Interviewer: The target is a nuclear transport factor 2 family protein from Geodermatophilaceae.

Target sequence: MSSAEATDVLAVMGVLNRYAWALDTRDWEGLREVFAADLRADYGAFTVAGVDEMVERMRTSHAHVDSTQHLIGGHDVRVDGDTARTRCQVIATLRRAGRPPRTYRTGAWYADELVRTAAGWRIAVRTATGIWSEGDREVLRPPEP

Starting binder: MTKEEKREEVEEAVRLMRKYLLKGAKSEEEKRKILRAVNKFEDEMEEYVKYNGTRESPQANKVLRKAKKDLIEDLGEPAKKALEYASFGSYF

Computed backbone of the complex, before any changes:
Amino acid sequence: MSSAEATDVLAVMGVLNRYAWALDTRDWEGLREVFAADLRADYGAFTVAGVDEMVERMRTSHAHVDSTQHLIGGHDVRVDGDTARTRCQVIATLRRAGRPPRTYRTGAWYADELVRTAAGWRIAVRTATGIWSEGDREVLRPPEP
Amino acid sequence: MTKEEKREEVEEAVRLMRKYLLKGAKSEEEKRKILRAVNKFEDEMEEYVKYNGTRESPQANKVLRKAKKDLIEDLGEPAKKALEYASFGSYF
């Protein structure tokens, strides 16, 4: 692997990790530095067309939870010029404060296609596959409208 | 998730959606329309329950997406909000 290829691998991994940080720090607008404007994503329970929809979807599904942690790992990265294909795994923990605190956990895989843009690497296509879930589903429920 | 756990999930979601939608209803005619649409959703989700396993199934996801789409076609924007309230999403 050349020095240039290694730099691209690290940059691509950085984008994948930035996704988790954006969610876990409630930086919904920061997802625009993760995803391409014309993103296509399939999360199983929903699909997304465009980064605007992704930002809104992530905000509405996560903002009401007291804390989240998305741990990403098991990176498999293949860079080919200005495109990349990746796989990685995620374990997400979502919690609501209380006595005892309530916890919901889920594991999934991401299969991503990234493109190099003028502003850096971006995820253009994502397929997310849920593997398991457990815990208290009440953590997930948004406030009554 | 086991078949029984999936069934319980669907039953709870239907209960929450029905409660939310009926709260917004303004007439007996609208209430009947809501009940028909929610019962149809529950019926379509019988296939969702059939796809039992220890991990998420592509077949189950297709059923879920279709059932959501049908509910939205039947009831419009209130259905979108009801589905959000019932927490039918992905959290990864």

Designer: All structures and binding effects here are predicted by computation, and none is measured in a laboratory.

Interviewer: What does p.Glu56Tyr/p.Phe92Ile do to the starting binder, our first reference?

Designer: The predicted effect is negative. In the reference, loop residue Glu56 rests against target Gly130, while the terminal Phe92 nestles among target Tyr43, Thr106, Ala108, Ala128 and Gly130. Branched isoleucine may fit there less well than a flat ring, but the mutant has no reliable placement to confirm that.

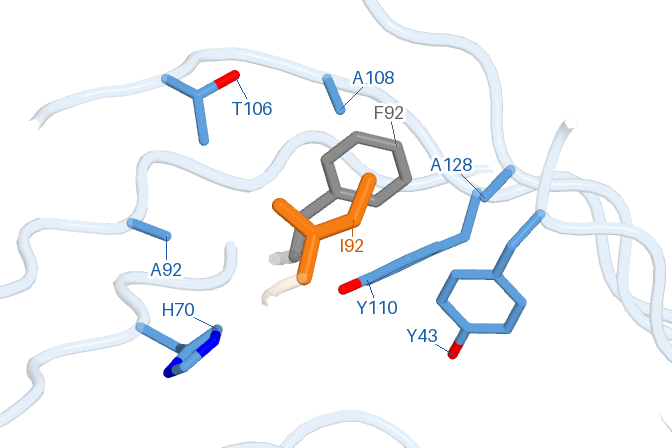
Binder p.Phe92Ile near target Tyr43, Thr106 and Ala108, with the old side chain gray, the new one orange and target residues blue. Here and below, any dashes link polar atoms that lie close in one sampled model; the text goes by what most predictions agree on, which may be fewer bonds.

Interviewer: And p.Asn61Gly/p.Phe92Leu?

Designer: This mutant is predicted to bind more weakly, and its position is uncertain. Glycine removes the Asn61 side chain, which meets target Gly44, and may loosen the binder's third helix. Leucine keeps the terminus hydrophobic but changes its shape. Either could be responsible.

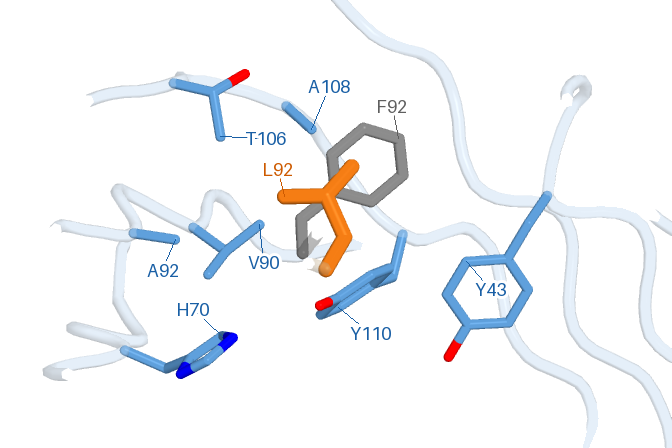
Binder p.Phe92Leu near target Tyr43, His70 and Thr106.

Interviewer: How does p.Tyr85Phe/p.Phe92Glu fare?

Designer: The predicted effect is strongly positive, and this becomes the reference. The binder shifts. In its fourth helix, Tyr85 gives up a hydrogen bond to target Glu144, and Phe85 lies against target Leu140, Arg141 and Pro142, its backbone bonding to Arg137. Binder Glu92 forms a salt bridge with target Arg57 and a hydrogen bond with target Ser61. Both side chains seem suited to their new surroundings, though their contributions cannot be separated.

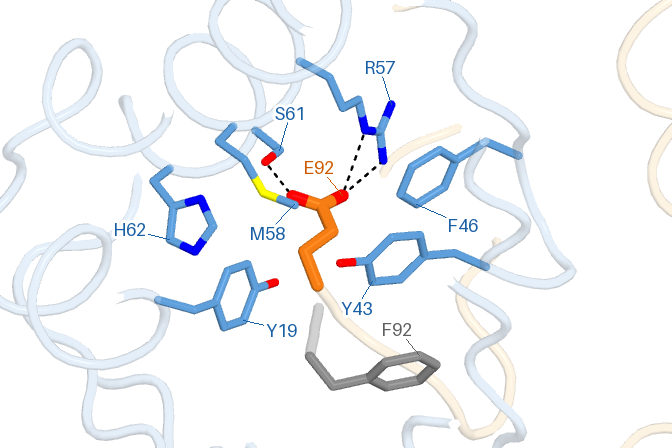
Binder p.Phe92Glu with target Tyr19, Phe46, Arg57 and Ser61.

Interviewer: What about p.Asn61Asp/p.Gly89Phe?

Designer: It is predicted to destabilize the complex greatly, leaving no dependable arrangement. Binder Gly89, in the terminal loop, only grazes the target strand from Gly130 to Ser133. A phenyl ring might crowd that strand or restrict the loop, while Asp61 adds a charge beside target Gly44.

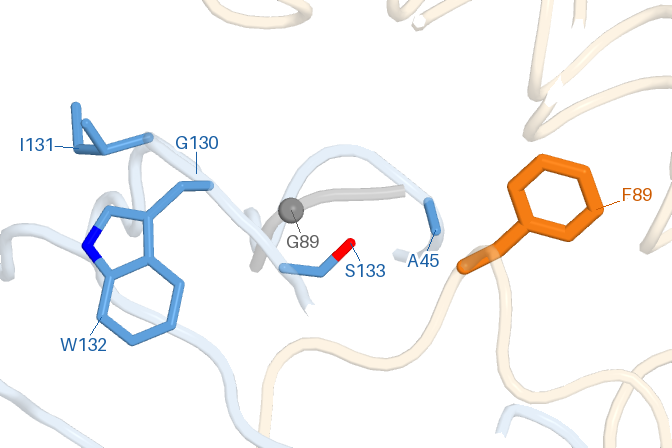
Binder p.Gly89Phe laid onto the earlier pose, near target Gly130, Ile131, Trp132 and Ser133.

Interviewer: What happens with p.Ser57Arg/p.Pro58Lys/p.Glu84Met/p.Tyr91Leu?

Designer: The mutant is predicted to bind more tightly, so all four replacements carry forward. Binder Arg57 reaches target Thr129, where serine makes no lasting contact. Position 58 stays off the interface. Met84 surrenders glutamate's salt bridge with target Arg57 but keeps target His64 and Pro142 and adds Pro143. Leu91 loses tyrosine's hydrogen bond to the backbone of target Ser61 and settles among target Val90, Ala92, Thr106 and Ala108. Better nonpolar packing may outweigh the lost polar bonds.

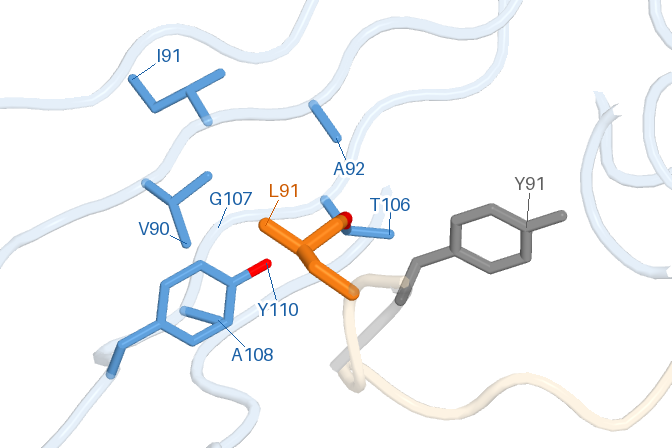
Binder p.Tyr91Leu with target Val90, Ala92, Thr106 and Ala108.

Interviewer: And p.Glu9Leu/p.Ala13Ser/p.Leu91Glu/p.Glu92Lys?

Designer: The predicted effect is strongly negative, with no trustworthy pose. In the reference's first helix, Glu9 bonds to target Ser133 and pairs with Arg137, which Ala13 also touches. Leucine can make neither polar bond. The mutant also puts a charge at the nonpolar site of binder Leu91 and reverses the charge facing target Arg57, so several causes are plausible.

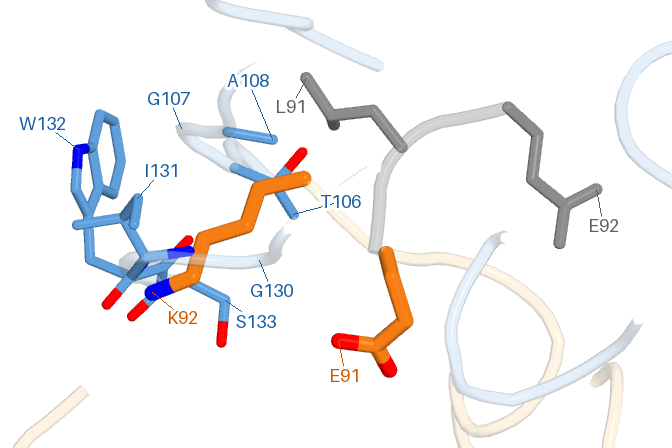
Binder p.Leu91Glu/p.Glu92Lys laid onto the earlier pose, near target Thr106, Ala108 and Trp132.

Interviewer: What comes of p.Glu12Trp/p.Lys68Arg/p.Phe85Trp/p.Ser90Thr?

Designer: Binding is predicted to be weaker. The binder moves, and some contacts look attractive: Trp12 adds a hydrogen bond to target Glu138, and Arg68 a salt bridge to target Asp42. Thr90 bonds to target Thr106 instead of Tyr43. However, Trp85 slides toward target Pro145, and binder Ala13 and Leu16 leave target Arg137. The new bonds apparently fail to repay the disturbance.

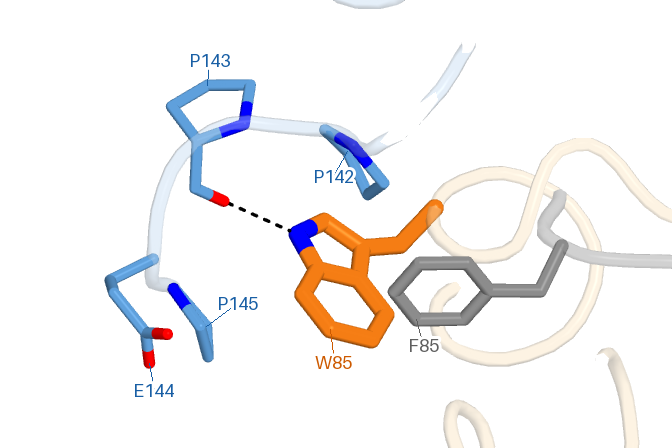
Binder p.Phe85Trp near target Pro142, Pro143 and Pro145, with the old binder laid onto the new pose.

Interviewer: How about p.Lys19Glu/p.Lys81Tyr?

Designer: This pair is predicted to stabilize the complex and joins the reference. In the binder's first helix, Lys19 has no persistent partner, whereas Glu19 forms a salt bridge with target Arg141, despite the nearby negative charge of target Glu138. Binder Tyr81 keeps lysine's contact with target Pro142, and aromatic rings often sit well against proline. Either replacement could supply the gain.

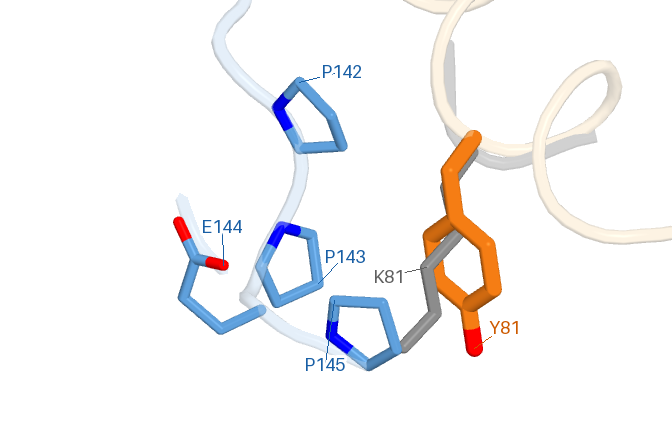
Binder p.Lys81Tyr beside target Pro142, Pro143, Glu144 and Pro145.

Interviewer: What does p.Arg57Gln/p.Tyr81Trp do?

Designer: The mutant is predicted to bind much more weakly and cannot be placed with confidence. In the current reference, binder Arg57 forms a salt bridge with target Asp42 and hydrogen bonds to Thr129 and the backbones of Asp42 and Ala128. Shorter, neutral glutamine is unlikely to sustain that network. Trp81 may also be too bulky beside target Pro142.

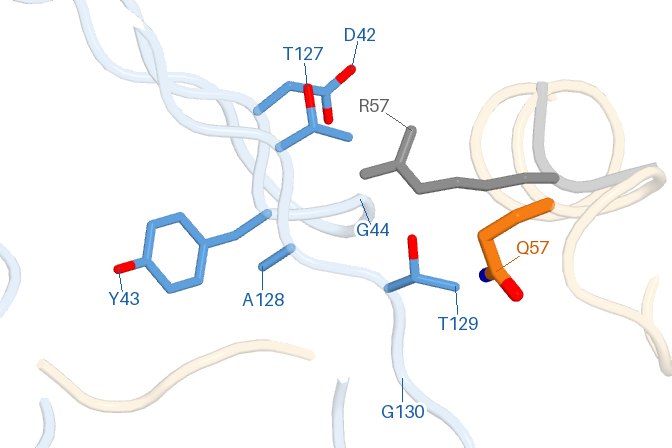
Binder p.Arg57Gln laid onto the earlier pose, near target Asp42, Ala128 and Thr129.

Interviewer: And p.Met1Phe/p.Glu92Gly?

Designer: The predicted effect is large and negative. Binder Met1 touches target Trp132, but phenylalanine finds no stable partner. Glu92, whose steady contact is now just target Ser61, gives way to a glycine that bonds through its backbone to target Tyr19 and Tyr110. The binder shifts, and its Glu12 and Ala13 lose target Arg137, which may explain the cost.

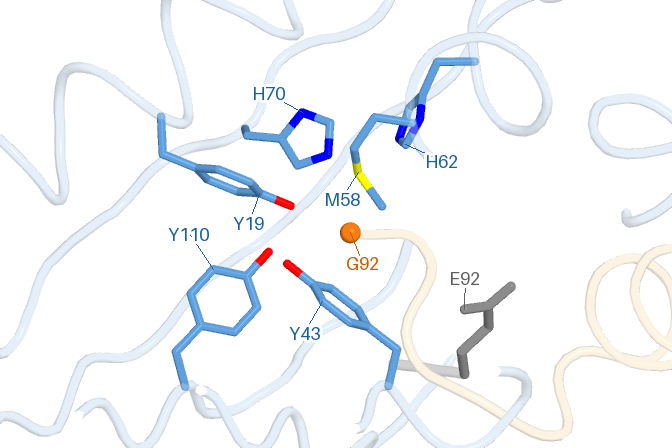
Binder p.Glu92Gly near target Tyr19, His70 and Tyr110, with the old binder laid onto the new pose.

Interviewer: What about p.Met84Tyr/p.Glu92Phe?

Designer: They are predicted to destabilize the complex severely, and no convincing pose emerges. A rigid tyrosine may not follow the surface of target His64, Pro142 and Pro143 as flexible Met84 does. Phe92 restores the starting residue, but the binder has since moved, and the ring may no longer fit near target Ser61.

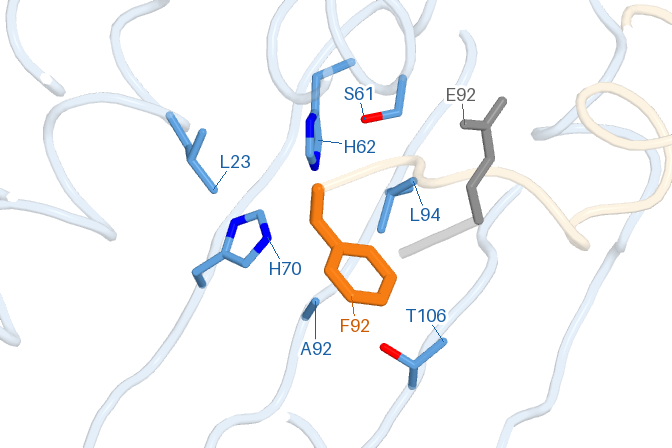
Binder p.Glu92Phe laid onto the earlier pose, near target Ser61, His62 and His70.

Interviewer: How does p.Tyr81Arg/p.Phe85Trp compare?

Designer: Predicted binding is far weaker, with the arrangement unresolved. Both reference rings lie against target Pro142. Arginine swaps one for a positive charge, while tryptophan enlarges the other, perhaps beyond the room available along target Leu140 and Arg141.

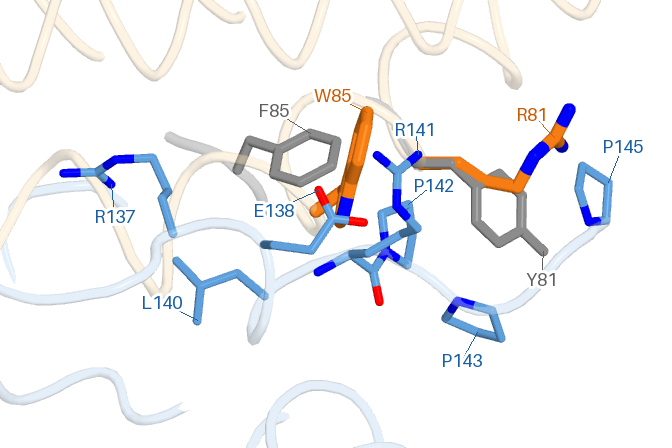
Binder p.Tyr81Arg/p.Phe85Trp laid onto the earlier pose, near target Leu140, Arg141 and Pro142.

Interviewer: And p.Leu16Ala/p.Ser90Asp?

Designer: Here the predicted effect is negative. Binder Leu16 reaches target Arg137, and alanine falls short. Binder Ser90 bonds to the backbone of target Tyr43, whereas aspartate only skims Tyr43, Ala45 and Gly130. Binder Lys68 also loses its bond to the backbone of target Ala45. These small losses probably add up.

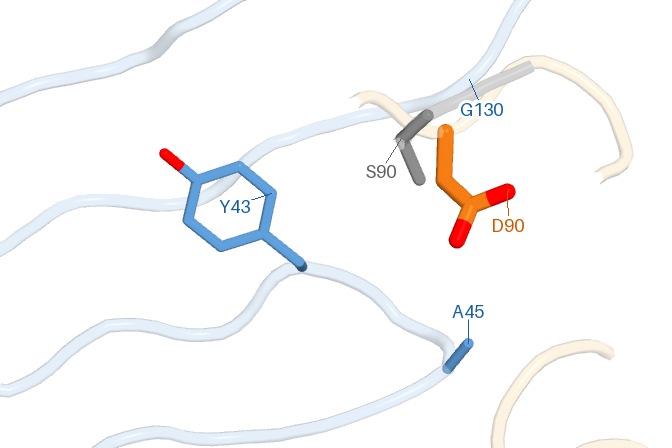
Binder p.Ser90Asp near target Tyr43, Ala45 and Gly130.

Interviewer: What happens with p.Phe85Trp/p.Leu91Glu?

Designer: The complex is predicted to be much less stable, and its geometry is uncertain. Binder Leu91 now only brushes target Tyr19, Tyr43, Phe46 and His70, but a charge could still be costly in those largely aromatic surroundings. Trp85 again accompanies a decline, though never as the sole replacement.

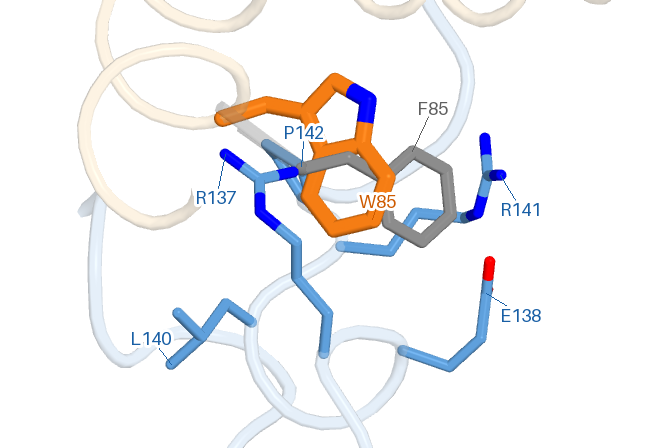
Binder p.Phe85Trp with target Arg137, Leu140, Arg141 and Pro142.

Interviewer: What about p.Thr54Ile/p.Ser87Ala?

Designer: This mutant is predicted to bind far more weakly. Both positions are in binder loops. Thr54 touches target Trp109, and isoleucine loses that contact. Ser87 bonds through its backbone to target Tyr104 and Arg137, while Ala87 meets Phe46 instead. Binder Arg57 also loses target Asp42. The hydroxyl groups may help shape these loops, so removing them could disturb contacts elsewhere.

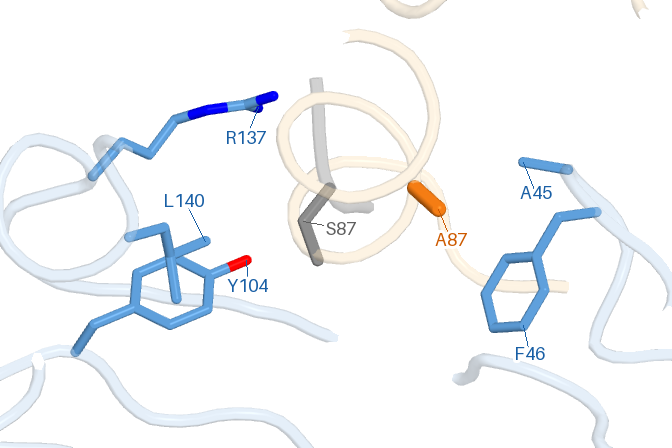
Binder p.Ser87Ala with target Phe46, Tyr104 and Arg137.

Interviewer: And p.Glu9Phe/p.Phe85Ala?

Designer: The predicted effect is sharply negative, without a credible pose. Phenylalanine cannot reproduce the bonds from binder Glu9 to target Ser133 and Arg137. Alanine removes the ring that covers target Leu140, Arg141 and Pro142, so the mutant probably loses both charge pairing and packing.

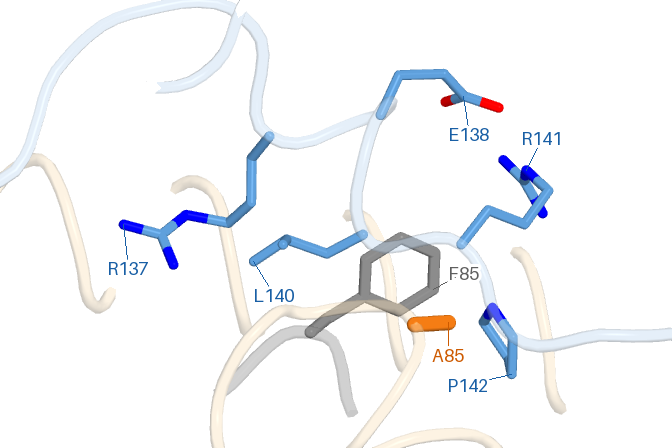
Binder p.Phe85Ala laid onto the earlier pose, near target Leu140, Arg141 and Pro142.

Interviewer: How does p.Met1Asn/p.Glu9Gly/p.Phe85Met/p.Phe88Leu fare?

Designer: It is predicted to destabilize the complex greatly, and the binder's location is unclear. In the reference, Met1 meets target Trp132, Phe85 lies along Leu140 to Pro142, and both Glu9 and loop residue Phe88 engage target Arg137. The mutant removes a charge and both rings, suggesting that hydrophobic character alone may not suffice, though no replacement is isolated.

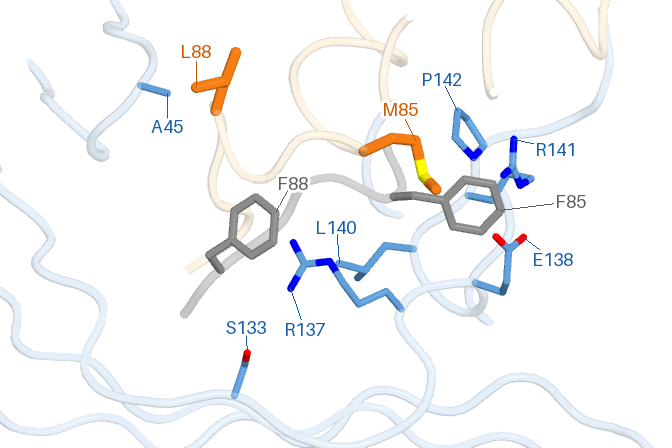
Binder p.Phe85Met/p.Phe88Leu with target Arg137, Leu140 and Pro142.

Interviewer: What does p.Leu16Met/p.Tyr20Asn/p.Met84Tyr/p.Phe88Lys do?

Designer: Much weaker binding is predicted, with no settled pose. Binder Leu16 and Phe88 both contact target Arg137, which a lysine might repel. Asn20 removes a ring from target Pro142, and Tyr84 replaces the pliable methionine beside it. The individual effects remain unknown.

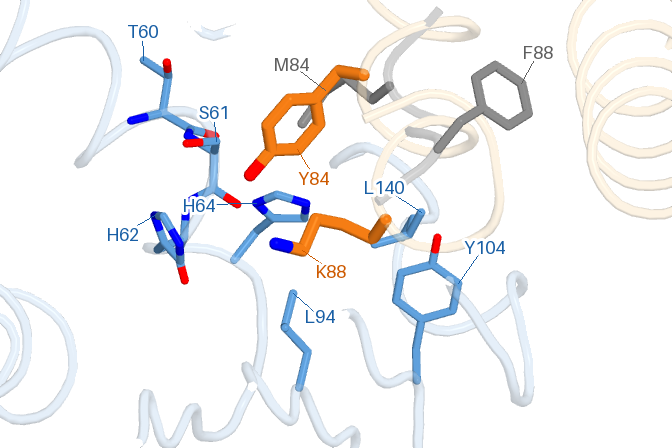
Binder p.Met84Tyr/p.Phe88Lys laid onto the earlier pose, near target His64, Tyr104 and Leu140.

Interviewer: Which design comes out best overall?

Designer: The one carrying p.Lys19Glu/p.Ser57Arg/p.Pro58Lys/p.Lys81Tyr/p.Glu84Met/p.Tyr85Phe/p.Tyr91Leu/p.Phe92Glu. It is predicted to bind much more tightly than the start, with a confidently modelled interface.

Final binder: MTKEEKREEVEEAVRLMREYLLKGAKSEEEKRKILRAVNKFEDEMEEYVKYNGTRERKQANKVLRKAKKDLIEDLGEPAKYALMFASFGSLE

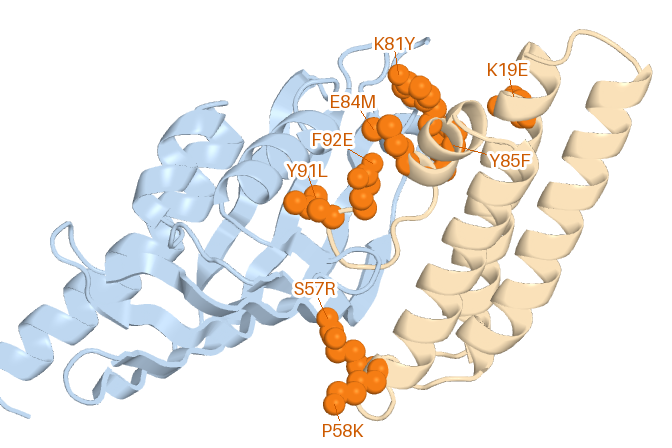
The whole final complex, with the target pale blue, the binder pale orange and side chains that differ from the start as orange spheres.

Interviewer: What does this target want from a binder?

Designer: The predictions favor close engagement of its C-terminal stretch. Target Arg137 takes a salt bridge from binder Glu9 and packing from Glu12, Ala13, Leu16 and Phe88, while target Arg141 pairs with binder Glu19. Around target Pro142, they favor the rings of binder Tyr20, Tyr81 and Phe85, with flexible Met84 alongside.

Elsewhere, they favor positive binder side chains, Arg57 and Arg65, facing target Asp42. The binder's loops do best with small hydroxyl-bearing residues at 54, 87 and 90, glycine at 89, leucine at 91 and glutamate at 92, although the final contacts explain the last two poorly.

They disfavor mutants that remove the charge at binder position 9 or 57, put tryptophan at 81 or 85 or tyrosine at 84, shrink Phe85, or place an acid at 90 or 91. Because every mutant combines replacements, these preferences are inferences about each position.